# Changing a nanobody against a methyltransferase FkbM domain-containing protein

The target is a methyltransferase FkbM domain-containing protein from the Terrabacteria group.

Target sequence: MRGTYIGRDRMLIDLVYGGMLVVPADDYSLMPALTTWGAIEPPLTKFFASSVKPGHTIVDIGANVGYFTVLAAKLIGTEGRIIAFEANPTTCELLKDNLSLNWLTDHDITVRTEAAYSENTSVKFYASAKFVGDSSIQERPTHAHRLDDVTTIEVPAVKLDDALKDVPVIDLLKIDIEGGEYHAFTGMMQLIREDRIRRIVFEWNAIMLGADTERFAAVLRTIRDECGGTFHALNQEGQPSPISIDELEKIPFYPFAVIEL

Starting nanobody, numbered sequentially rather than by an antibody scheme: QVQLQESGGGLVQAGGSLRLSCAASERISSLRLMGWYRQAPGKEREFVATIRSKGYISYADSVKGRFTISRDNAKNTVYLQMNSLKPEDTAVYYCAAVQRYDGRTYWYWGQGTQVTVSS

All structures and binding effects here are computed estimates that experiments would have to confirm.

## T50I + S58N

What happens when the starting nanobody, the first parent, receives T50I + S58N in CDR2?

Prediction: The pair is predicted to boost binding greatly. Binder T50 only grazes target R193, whereas I50 rests against target E194. Binder N58 keeps the serine's contact with target R193 and adds a hydrogen bond to the target's E226 backbone. Extra nonpolar bulk and a longer polar side chain may both help. Elsewhere, binder L33 gains contact with target D195, while binder Y37 loses target E194. This candidate becomes the parent.

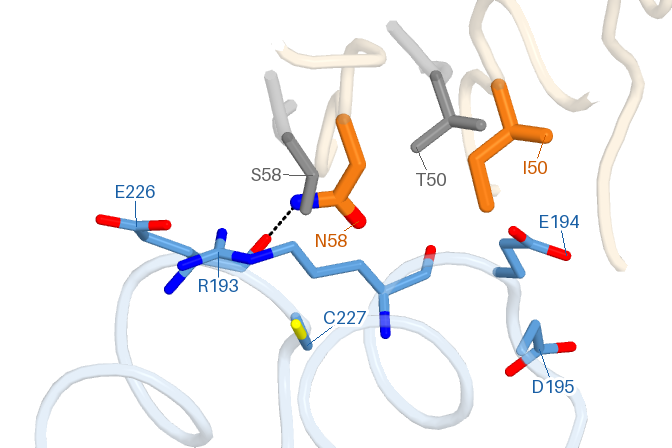
T50I + S58N near target R193, E194, D195, E226 and C227, with old side chains gray, new ones orange and target residues blue. Each close-up shows one of several predicted models, with close polar atoms joined by dashes; the discussion ignores those that don't recur across predictions.

## Y56F + D102E

How does the nanobody fare with Y56F in CDR2 and D102E in CDR3?

Prediction: It is a poorer predicted binder, and the parent stays. Binder Y56 lies along target D225, E226, C227 and G228 at a helix end, while F56, lacking the hydroxyl, meets only C227 and G228. Neither acidic side chain at binder position 102 touches the target steadily. The reduced ring contact may matter, but neither change is tested alone.

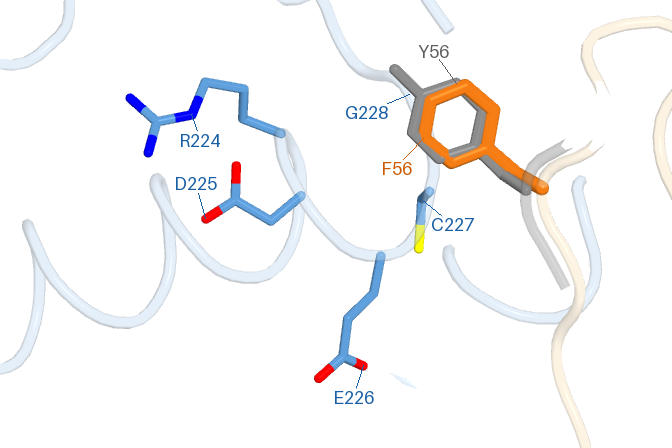
Y56F beside target R224 through G228.

## I50T + R52K

What follows from combining I50T + R52K in CDR2?

Prediction: These changes are predicted to diminish binding and are dropped. Binder T50 trades contact with target E194 for a glancing touch on R193. Binder K52 keeps the salt bridge to target D195, but exchanges arginine's hydrogen bonds to the target's I192 and R193 backbone for a bond to the C227 backbone. Arginine's broad, branched tip may suit this spot in ways that charge alone cannot.

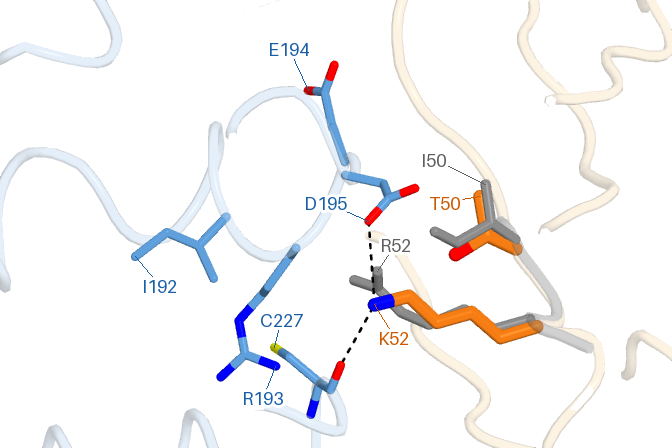
I50T + R52K with target I192 through D195 and C227.

## Y56N + W107Y

Does pairing Y56N in CDR2 with W107Y in CDR3 help or hinder?

Prediction: The combination is predicted to be severely damaging, so the parent is kept. In the parent, binder Y56 covers target D225 through G228, and binder W107 skims target P168, V169, E194 and D195. The candidate cannot be placed reliably, leaving its contacts unknown. Losing the aromatic surface at 56 is a plausible cause, though the smaller ring at 107 may contribute.

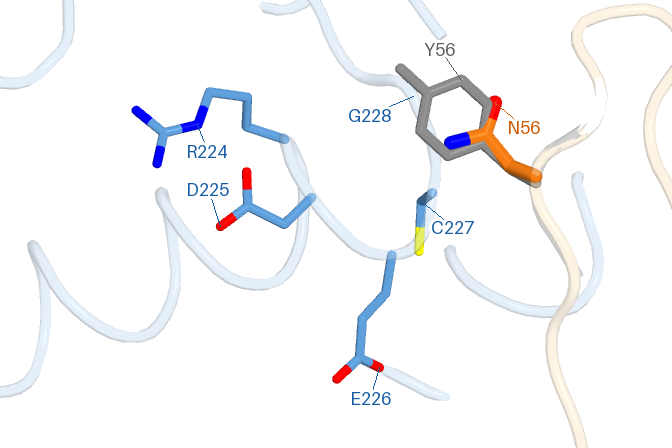
Y56N alongside target R224 through G228.

## I50R + R52W

What is the effect of I50R + R52W in CDR2?

Prediction: This pair is predicted to destabilize the complex greatly and is not retained. No dependable binding arrangement emerges. Tryptophan cannot reproduce the salt bridge from binder R52 to target D195. Arginine at binder position 50 might seem suited to target E194, but it could be too long for isoleucine's space, and the positive target R193 is nearby.

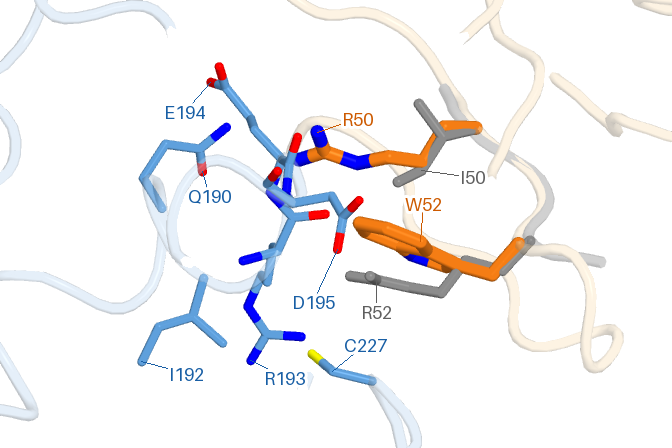
I50R + R52W laid onto the parent's pose, with target Q190, I192 through D195 and C227.

## L31F + I50T

How does L31F in CDR1, together with I50T in CDR2, compare with the parent?

Prediction: The candidate is a far poorer predicted binder and is set aside. Binder position 31 makes no lasting contact as leucine or phenylalanine, and T50 again gives up target E194. Binder F47 and W107 gain contacts with target Q190 and R196, respectively, without rescuing the result. Both candidates that restore threonine lose ground, suggesting that isoleucine fits better, although each carries another change.

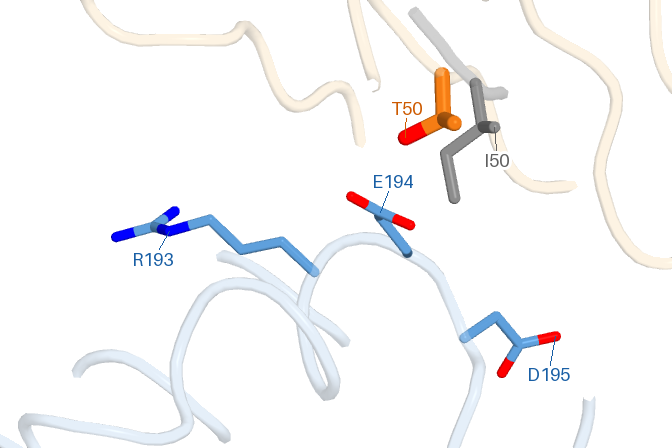
I50T next to target R193, E194 and D195.

## R32Y + W107K

What do R32Y in CDR1 and W107K in CDR3 do together?

Prediction: They are predicted to diminish binding sharply, and the parent stands. Binder R32 forms a salt bridge with target D195 and a hydrogen bond to the target's L261 backbone, while binder W107 makes only light contact. The new contacts are uncertain, but neutral tyrosine cannot replace the charge pair. Removing tryptophan's large ring could also cost something.

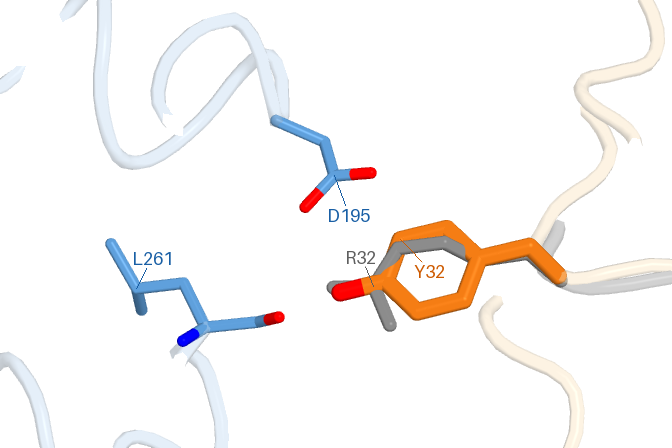
R32Y overlaid on the parent's pose, near target D195 and L261.

## R100K + G103R

How does the complex respond to R100K + G103R in CDR3?

Prediction: Strong destabilization is predicted, so neither change is kept. Binder R100 pairs with target D195, lies against target R198 despite their like charges, and hydrogen-bonds to the target's L261 backbone. The backbone of binder G103 bonds to target H56 and R198. The candidate has no trustworthy placement. Lysine may fail to span arginine's partners, and replacing glycine may distort the loop or bring repulsion from target R198.

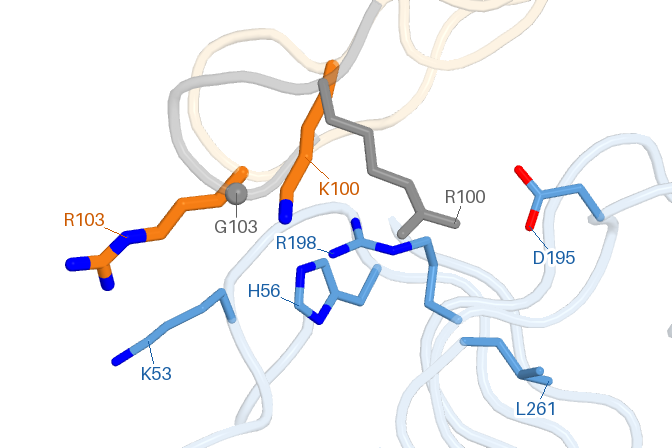
R100K + G103R among target K53, H56, D195, R198 and L261.

## Y56F + R104Y

What results from Y56F in CDR2 combined with R104Y in CDR3?

Prediction: The combination is predicted to be highly advantageous and becomes the parent. Binder R104 only brushes target P54, G55 and R198. Y104 instead settles against the target loop at K53, P54 and H56 and hydrogen-bonds to the P54 backbone. A neutral ring probably suits the proline and histidine better, and avoids positive charge near target K53 and R198.

Binder F56 here retains tyrosine's contacts with target D225 through G228. Since Y56F also appears in a poorer candidate, R104Y is the likelier source of the gain, though it is never tested alone.

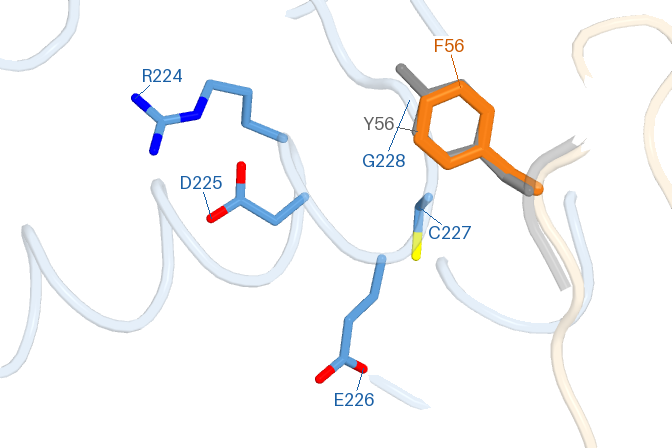
Y56F shown with target R224 through G228.

## N58W + G103P

With F56 and Y104 now in the parent, what do N58W in CDR2 and G103P in CDR3 bring?

Prediction: They give a much poorer predicted binder, which is discarded. Its position on the target is unresolved. Tryptophan may be too bulky where binder N58 meets target R193 and the E226 backbone. Proline restricts the backbone and lacks an amide hydrogen, so it could disrupt the bonds from binder G103 to target H56 and R198.

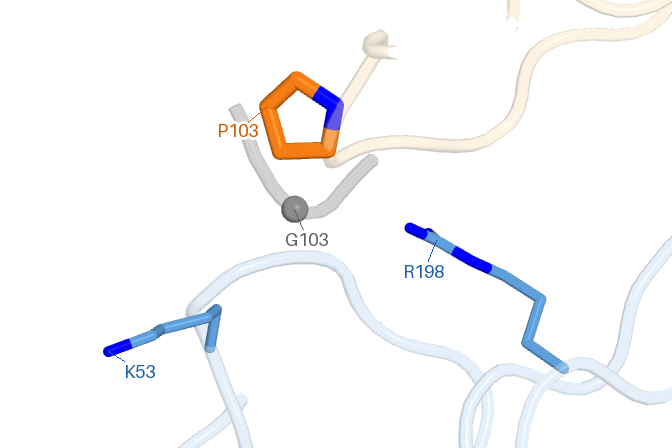
G103P near target K53 and R198.

## Y104W + T105I

What happens when neighboring CDR3 residues change through Y104W + T105I?

Prediction: Binding is predicted to diminish greatly, leaving the parent in place. Binder Y104 fits against target K53, P54 and H56, and binder T105 touches target V169. No reliable structure shows what replaces these contacts. Tryptophan may fit the target loop less well, while isoleucine adds bulk and removes threonine's hydroxyl.

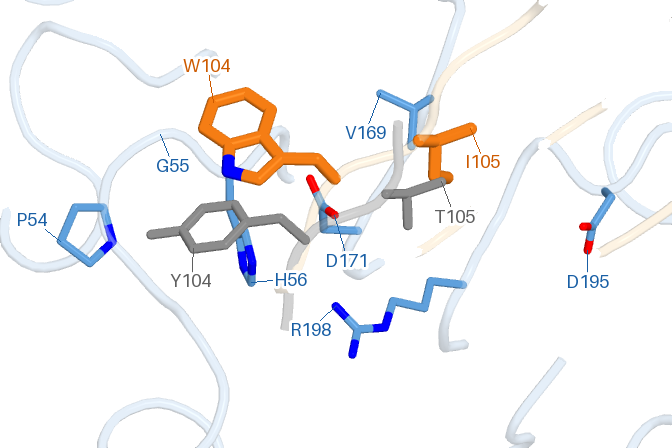
Y104W + T105I with target P54, G55, H56, V169, D171, D195 and R198.

## L33F + T105V

How do L33F in CDR1 and T105V in CDR3 affect binding?

Prediction: They are predicted to be very damaging and are not carried forward. In the parent, binder L33 sits against target D195 and binder T105 against target V169. The candidate's contacts cannot be assigned. Phenylalanine might crowd the salt bridges around target D195. Valine nearly matches threonine's shape, so any cost there may reflect lost polarity.

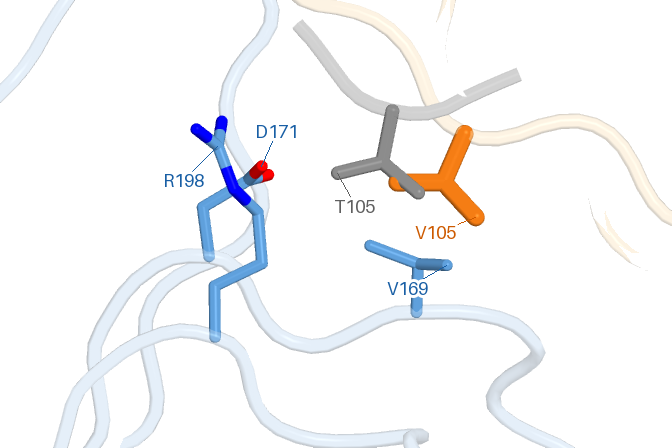
T105V beside target V169, D171 and R198.

## Q99R + Y104T

Where does Q99R + Y104T in CDR3 leave the design?

Prediction: It is a far poorer predicted binder, and the parent is retained. Binder T104 loses tyrosine's contacts with target K53, P54 and H56, and binder G103 loses its hydrogen bond to H56. Binder position 99 has no stable contact before or after. Threonine is probably too short to reach the target loop, although an indirect effect of R99 remains possible.

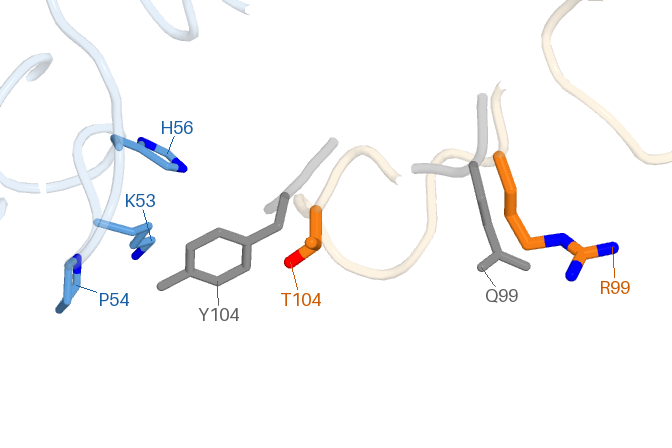
Q99R + Y104T with target K53, P54 and H56.

## N58D + T105L

What comes of N58D in CDR2 paired with T105L in CDR3?

Prediction: The changes are predicted to destabilize the complex severely and are dropped. The candidate finds no convincing bound position. Aspartate cannot donate a hydrogen bond to the target's E226 backbone as binder N58 can, and it brings negative charge near that acidic residue. Leucine may fit poorly beside target V169, but every replacement of binder T105 comes with another change, so its role stays uncertain.

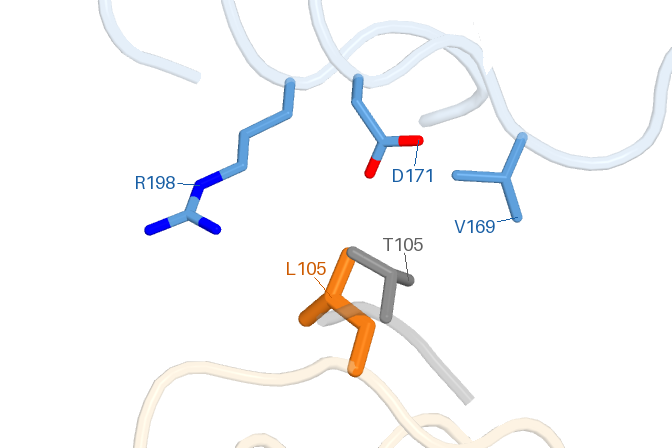
T105L laid onto the parent's pose, near target V169, D171 and R198.

## T50I + Y56F + S58N + R104Y

The best design overall carries these four changes. It is a far better predicted binder than the starting nanobody, and its interface is modelled with confidence.

Final sequence: QVQLQESGGGLVQAGGSLRLSCAASERISSLRLMGWYRQAPGKEREFVAIIRSKGFINYADSVKGRFTISRDNAKNTVYLQMNSLKPEDTAVYYCAAVQRYDGYTYWYWGQGTQVTVSS

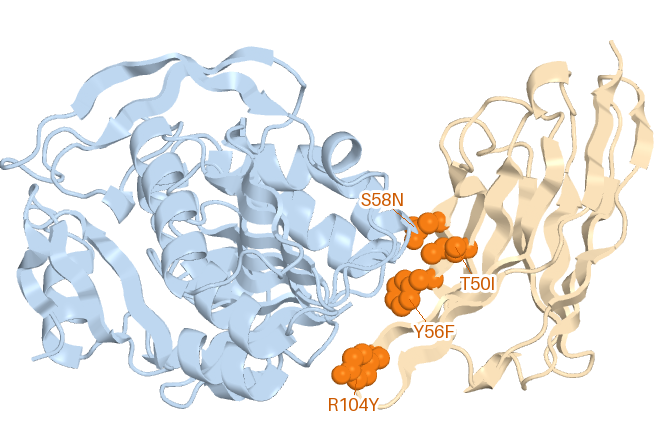
The whole final complex, with the target pale blue, the binder pale orange and side chains that differ from the start as orange spheres.

The predictions favor arginines at binder positions 32, 52 and 100 around target D195, with L33 alongside. In CDR2, they favor isoleucine at 50 against target E194, an aromatic ring at 56 over target D225 through G228, and a compact hydrogen-bond donor at 58 for the target's E226 backbone.

In CDR3, they favor glycine at 103 for backbone bonds to target H56 and R198, tyrosine at 104 against the loop around target P54, and keeping threonine at 105 beside target V169. Binder D102 and framework E44 add salt bridges to target K53 and K165, respectively.

Because the changes come in pairs, the cautions are inferences: avoid replacing the arginines around target D195, even with lysine, removing the rings at binder positions 56 and 104, or adding bulk at binder positions 33, 58 and 103 through 105.